The target is a protein adenylyltransferase, or possibly one domain of it. Its binding site is a largely helical surface, completed by a strand and loops, that mixes hydrophobic and charged side chains. The binder is a nanobody.

Target sequence: MDALSLLREHEPELKKRFSVAKIGIFGSFSRREERLDSDVDILVTFQEGKKTFDNFMGTKFYLEDLFQRKVDLVTDAALKPLIREPILQEVVYA

Starting nanobody: QVQLVETGGGLVQPGGSLRLSCTASGFSIRGKSMHWVRQAPGKGLEWLSGIVGELDDEFYADSVKGRFTISRDNAKNTLYLQMNSLQPDDTAVYFCAKANEINKRPIYDYWGQGTQVTVSS

Modelled complex:
Amino acid sequence: MDALSLLREHEPELKKRFSVAKIGIFGSFSRREERLDSDVDILVTFQEGKKTFDNFMGTKFYLEDLFQRKVDLVTDAALKPLIREPILQEVVYA
Amino acid sequence: QVQLVETGGGLVQPGGSLRLSCTASGFSIRGKSMHWVRQAPGKGLEWLSGIVGELDDEFYADSVKGRFTISRDNAKNTLYLQMNSLQPDDTAVYFCAKANEINKRPIYDYWGQGTQVTVSS
């Protein structure tokens, strides 16, 4: 599975349906070190005022259906200081 | 045997604060979709806040955003709700709930018996 290509293909729908502003892949899939059963690590930012539970879970379930595996969806706000810079340097945006 | 037990409710004056606790047994709350929901007298259930994922992403209903803070302590297997600037409209029974991570909307697998919060002069 080419997760980045799939993500890029579907980004317009994510923006339209769930008010996504930016979305990218990090972790093992961004380094192409994923195993057959690896979760997909996704970093998302929503439009101003649109970080809602419905938009978050909608994005997560849409991507899990798209990738046919678990998605570990994370917003920028959840990045604690120690992990923030490494993740931001690793992430590949759609 | 899965169990969720809420504590920390009580009587408080308008403008006051309370911290609710929800202790889980029979499963680990780490990474799970955990929520606070309330039911005011004569009304339906109102979702207030959720905390999800391994990095504890937090979500709030507009009615409580800025006043309530959800958190958890995984070592104590306990979910918290810090409630500030309480008003009479916040009077309700408050429930802690675990949602199913597979659903597109919260369907609560388990929840507690609730704790009463009363905000009155």

All structures and binding outcomes here are computed predictions, not measurements. Residues are numbered sequentially along each chain, without an antibody scheme. Each design edits the template, the best nanobody so far.

## Design 1: S33Q

Problem: Is S33Q, in CDR1, worth keeping for binding?

Solution: Yes, predicted binding improves. The binder's Ser33 only grazes target Phe53, whereas the longer glutamine rests against the ring, which probably explains the gain. S33Q enters the template.

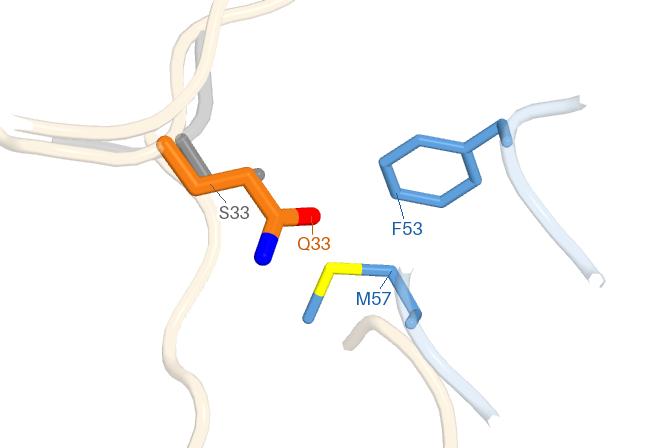
S33Q beside target Phe53 and Met57, with the old side chain gray, the new one orange and target residues blue. Only one of the repeated predictions is pictured each time, with dashes for its possible hydrogen bonds; only those that persist from model to model count as bonds in the text.

## Design 2: D57P

Problem: Does D57P, in CDR2, give better affinity than the template has?

Solution: No, predicted affinity is far poorer. The binder's Asp57 forms a salt bridge with target Lys51 and hydrogen bonds with the side chain and backbone of target Thr75. Proline's side chain can do neither, a likely cause, although this design cannot be reliably placed on the target.

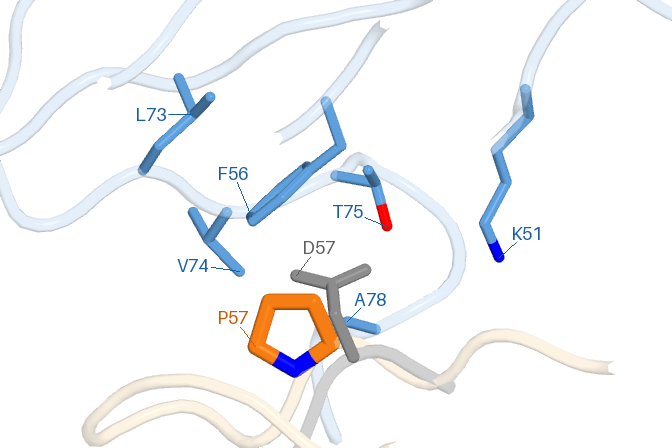
D57P with target Lys51, Phe56 and Thr75.

## Design 3: Q33S and K104S

Problem: Is the variant with Q33S and the CDR3 edit K104S a poorer binder than the template?

Solution: Yes, it is predicted to be poorer. The binder loses close packing on target Phe53 at position 33, and salt bridges from its Lys104 and Glu101 to target Asp65 and Lys60, respectively. Undoing Design 1 plausibly contributes, but this pair does not isolate K104S.

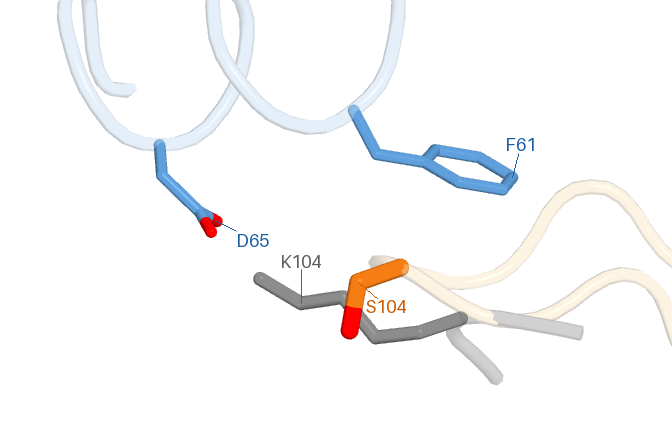
K104S with target Phe61 and Asp65.

## Design 4: F59W and P106W

Problem: Do F59W in CDR2 and P106W in CDR3 together gain or lose affinity?

Solution: They gain predicted affinity. The binder's Trp59 keeps phenylalanine's contacts and adds target Thr75, though its Asp57 loses the bridge to target Lys51. At binder position 106, proline only brushes target Phe53, while tryptophan spreads across Phe53, Met57 and Phe61. Either edit could be responsible, and both enter the template.

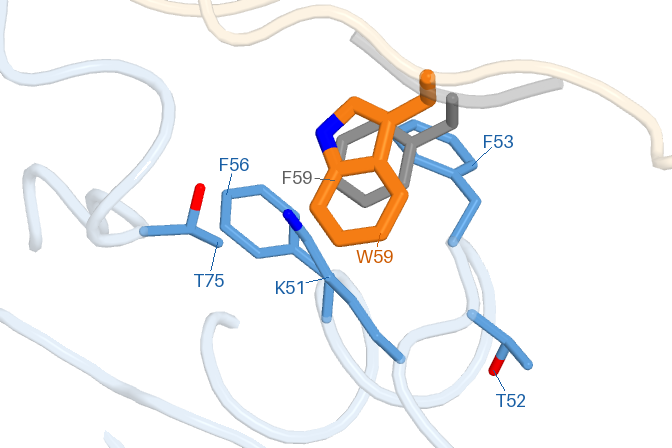
F59W with target Lys51, Phe53, Phe56 and Thr75.

## Design 5: W59F

Problem: Would the reversal W59F be worth keeping?

Solution: Yes, modelled binding improves. Phenylalanine gives up target Thr75, but the binder's Trp47 and Val52 now meet target Phe53, and its Asp57 regains target Lys51. The smaller ring seems to let its neighbours settle, even as binder Lys104 loses its salt bridge. The template takes W59F and retains P106W, the apparent source of the previous gain.

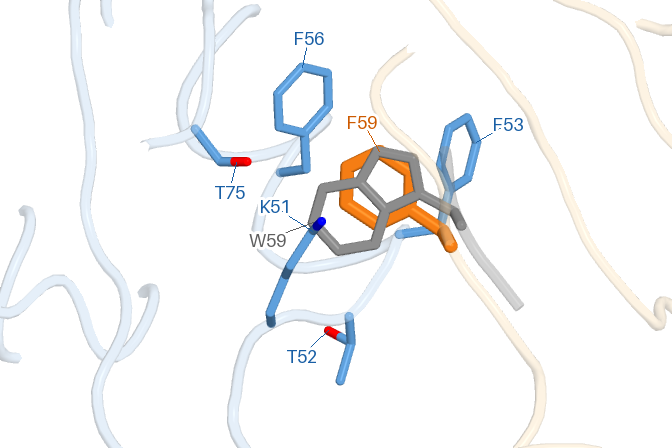
W59F with target Lys51, Phe53, Phe56 and Thr75.

## Design 6: D57E

Problem: Does D57E improve on the template's affinity?

Solution: No, computed affinity is much poorer. Glutamate preserves the bonds to target Lys51 and Thr75 and adds packing. However, binder Glu58 loses its backbone hydrogen bond to target Lys51, and binder Trp106 leaves target Met57. One extra carbon may be enough to shift the interface.

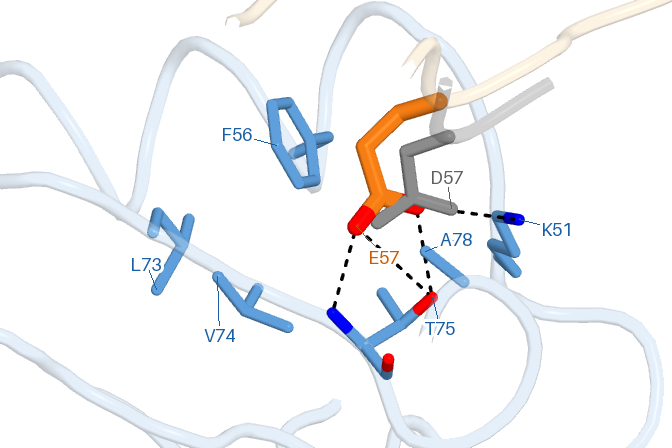
D57E with target Lys51, Val74 and Thr75.

## Design 7: V52E

Problem: Does V52E, in CDR2, make a poorer binder?

Solution: Yes, a far poorer one is predicted. The binder's valine lies against target Phe53 and Phe56. Glutamate trades Phe53 for target Met57 and a salt bridge with target Lys60. Burying a charge among hydrophobic residues probably costs more than the bridge repays.

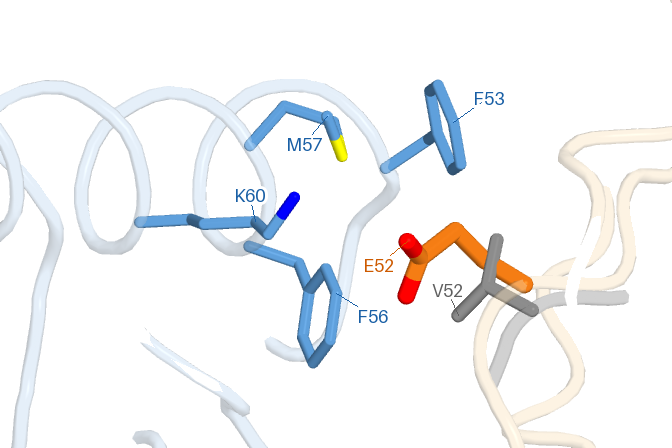
V52E with target Phe53, Phe56, Met57 and Lys60.

## Design 8: K104F and R105P

Problem: Does the nanobody gain or lose affinity with K104F and R105P in CDR3?

Solution: It loses a great deal of predicted affinity. Phenylalanine adds target Met57 and Gly58 to lysine's contact with Phe61, while proline drops arginine's faint touch on that ring. Binder Glu101 loses packing and its bridge to target Lys60. The loop may be reshaped, but neither edit can be blamed alone.

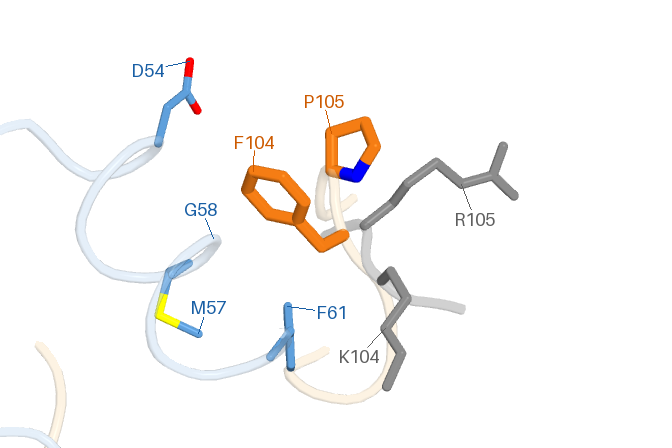
K104F and R105P near target Met57, Gly58 and Phe61, with the old binder laid onto the new pose.

## Design 9: H35F

Problem: Is H35F, in CDR1, worth adopting?

Solution: No, predicted binding declines sharply. Either ring contacts target Phe53, but with phenylalanine the binder's Gln33 loses that contact, its Trp106 loses target Phe61, and its Glu101 loses the bridge to target Lys60. The larger, nonpolar ring may disturb its neighbours.

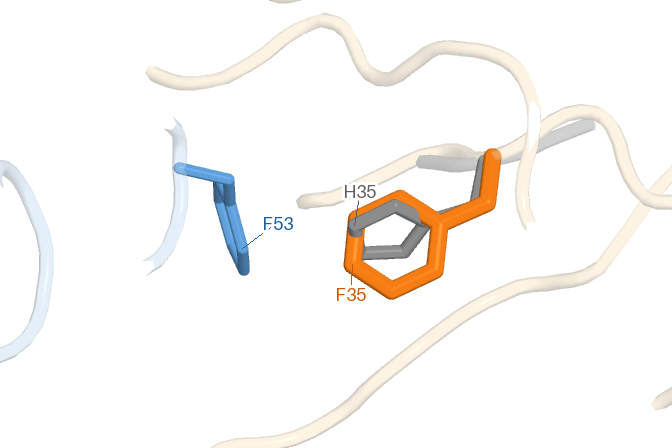
H35F with target Phe53.

## Design 10: F59Y and W106L

Problem: Do F59Y and W106L give better affinity than the template has?

Solution: No, expected affinity is poorer. Tyrosine keeps phenylalanine's partners, but leucine reaches only target Phe53, giving up Met57 and Phe61. Binder Asp57 also loses its hydrogen bond to the backbone of target Thr75. Reduced coverage is a plausible cause, though the edits are not separated.

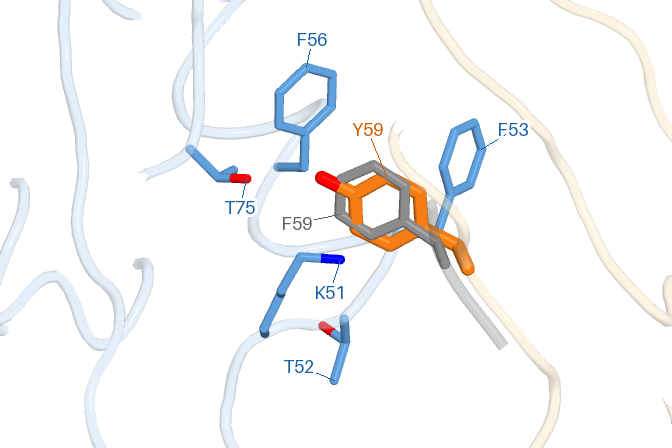
F59Y with target Lys51, Thr52, Phe53 and Phe56.

## Design 11: K104S

Problem: Is the variant with K104S alone a poorer binder?

Solution: No, it is predicted to be about equivalent. Serine, like lysine, contacts target Phe61, and in this template the lysine has no salt bridge to lose. Its length and charge appear dispensable here. The template stays unchanged.

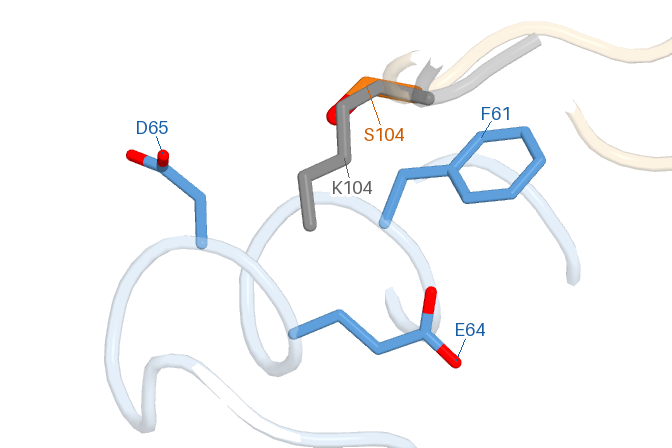
K104S with target Phe61, Glu64 and Asp65.

## Design 12: W106R

Problem: Does the W106R variant gain or lose affinity?

Solution: It loses modelled affinity. Arginine retains target Phe53 but not Met57 or Phe61, and binder Glu101 loses its salt bridge while binder Lys104 gains one. A broad aromatic ring seems to suit this hydrophobic patch better than a flexible, charged chain.

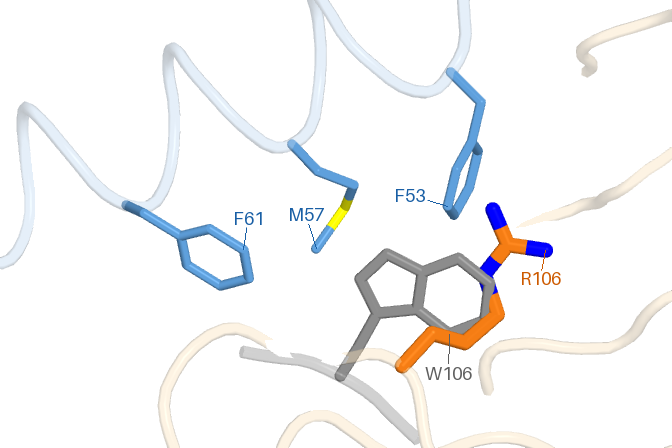
W106R with target Phe53, Met57 and Phe61.

## Design 13: E101Y

Problem: Would E101Y, in CDR3, be worth keeping?

Solution: No, predicted binding falls steeply. The binder's Glu101 lies along target Met57, Lys60 and Phe61 and pairs its charge with Lys60. Tyrosine keeps only Met57 and Phe61. Losing the salt bridge apparently outweighs any relief from repulsion by nearby target Glu64.

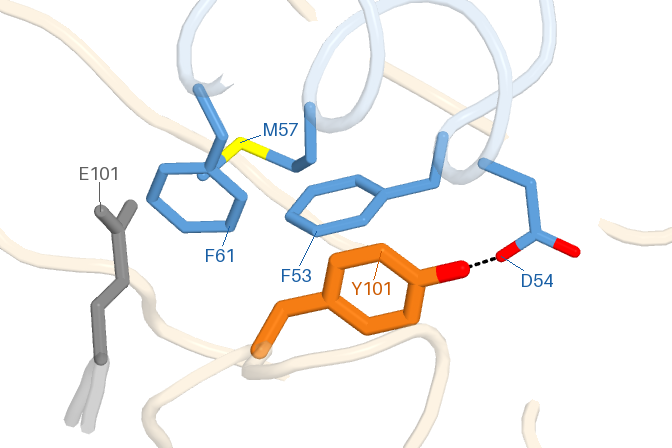
E101Y near target Met57 and Phe61, with the old binder laid onto the new pose.

## Design 14: K104Y

Problem: Does K104Y give better affinity than the template has?

Solution: No, computed affinity is about equal. Tyrosine keeps target Phe61 and also reaches target Glu64 and Asp65, so extra contact need not bring a benefit. The edit is not carried forward.

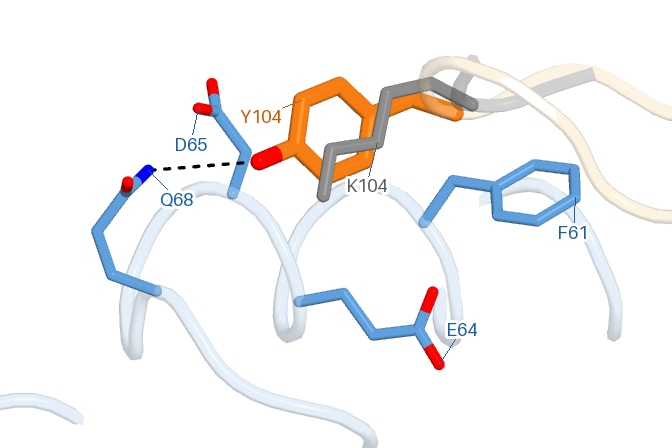
K104Y with target Phe61, Glu64 and Asp65.

## Design 15: R105Q

Problem: Is the R105Q variant a poorer binder than the template?

Solution: No, it is modelled as roughly equivalent. Both side chains merely skim target Phe61, so little seems to be at stake. Binder Lys104 gains a bridge to target Asp65 without evident benefit, and the template stands.

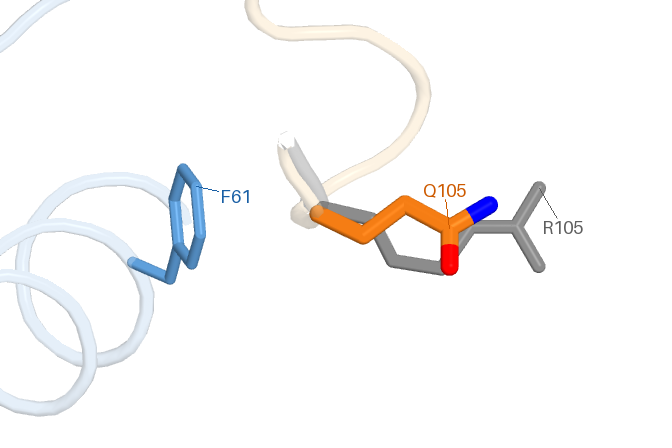
R105Q with target Phe61.

## Design 16: V52S and F59L

Problem: Is affinity gained or lost with V52S and F59L?

Solution: Predicted affinity is lost, by a wide margin. In the template, both binder residues press against target Phe53 and Phe56. Shrinking them together probably strips away hydrophobic packing, but no dependable pose emerges to show this, and their shares are unknown.

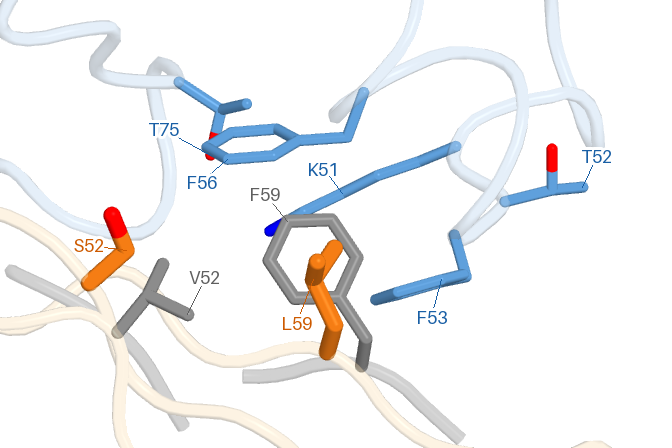
V52S and F59L with target Lys51, Phe53 and Phe56.

## Design 17: E101M

Problem: Is E101M worth adopting for binding?

Solution: No, expected binding declines greatly. Methionine touches only target Phe61 and cannot pair with target Lys60. As with tyrosine, the missing charge is a likely cause, here compounded by lost packing.

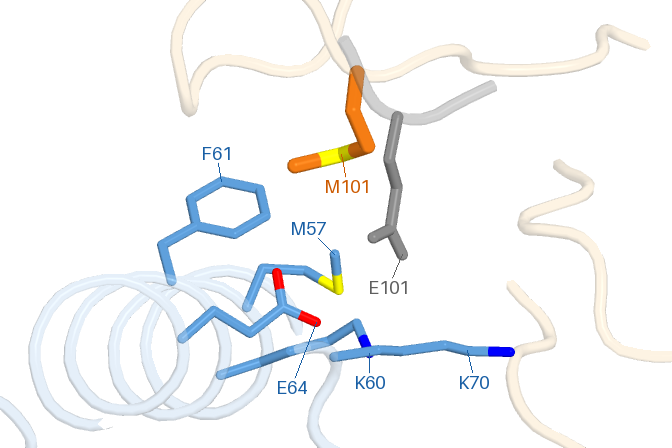
E101M with target Met57, Lys60, Phe61 and Glu64.

## Design 18: Q33L and E101D

Problem: Do Q33L and E101D improve on the template's affinity?

Solution: No, predicted affinity is far poorer. Leucine contacts target Met57 instead of Phe53, which binder Val52 also loses. Aspartate keeps the bridge to target Lys60 but packs only against target Phe61. Preserving the charge is not enough in this pair, though either edit could be at fault.

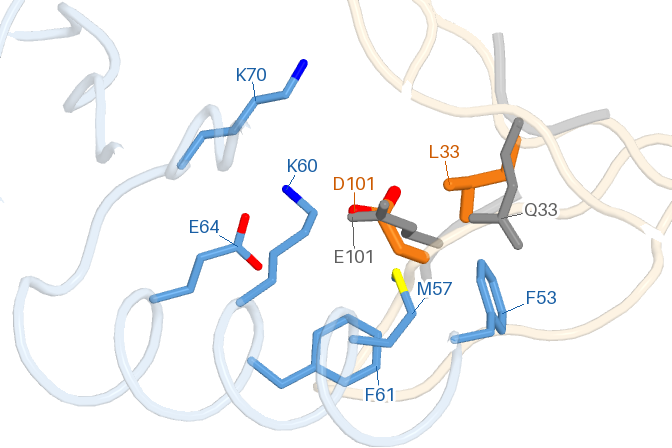
Q33L and E101D with target Phe53, Met57, Lys60 and Phe61.

## What the target wants

The best nanobody is Design 5, which carries S33Q and P106W and is predicted to bind far better than the start, with a confidently modelled interface.

Final nanobody: QVQLVETGGGLVQPGGSLRLSCTASGFSIRGKQMHWVRQAPGKGLEWLSGIVGELDDEFYADSVKGRFTISRDNAKNTLYLQMNSLQPDDTAVYFCAKANEINKRWIYDYWGQGTQVTVSS

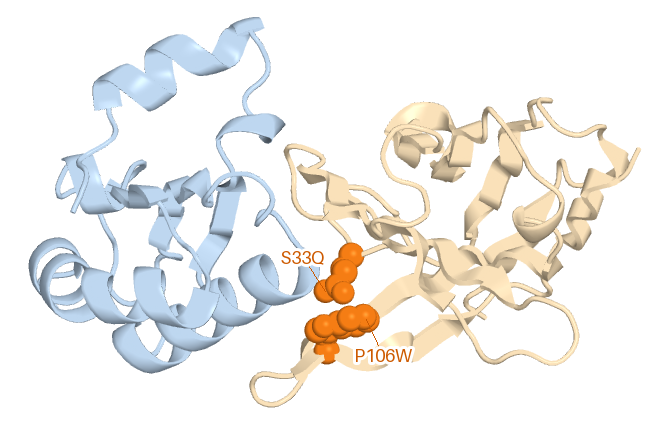
The final complex, with the target pale blue, the binder pale orange and the S33Q and P106W side chains as orange spheres.

The predictions favor surrounding target Phe53 with the binder's Gln33, His35, framework Trp47, Val52, Phe59 and Trp106. Binder position 33 benefits from glutamine's reach, 52 suits a compact hydrophobic side chain, and 59 prefers phenylalanine to tryptophan. At 106, tryptophan extends the coverage to target Met57 and Phe61.

They also favor two binder acids: Asp57, whose short side chain fits target Lys51 and Thr75, and Glu101, which both packs and pairs with target Lys60. Binder positions 104 and 105 tolerate the single edits tried, without predicted gain.

The binder changes to avoid, on these predictions, are proline or glutamate at 57, an acid at 52, phenylalanine at 35, arginine at 106 and uncharged replacements at 101. Even an edit that keeps its own contacts can cost its neighbours theirs.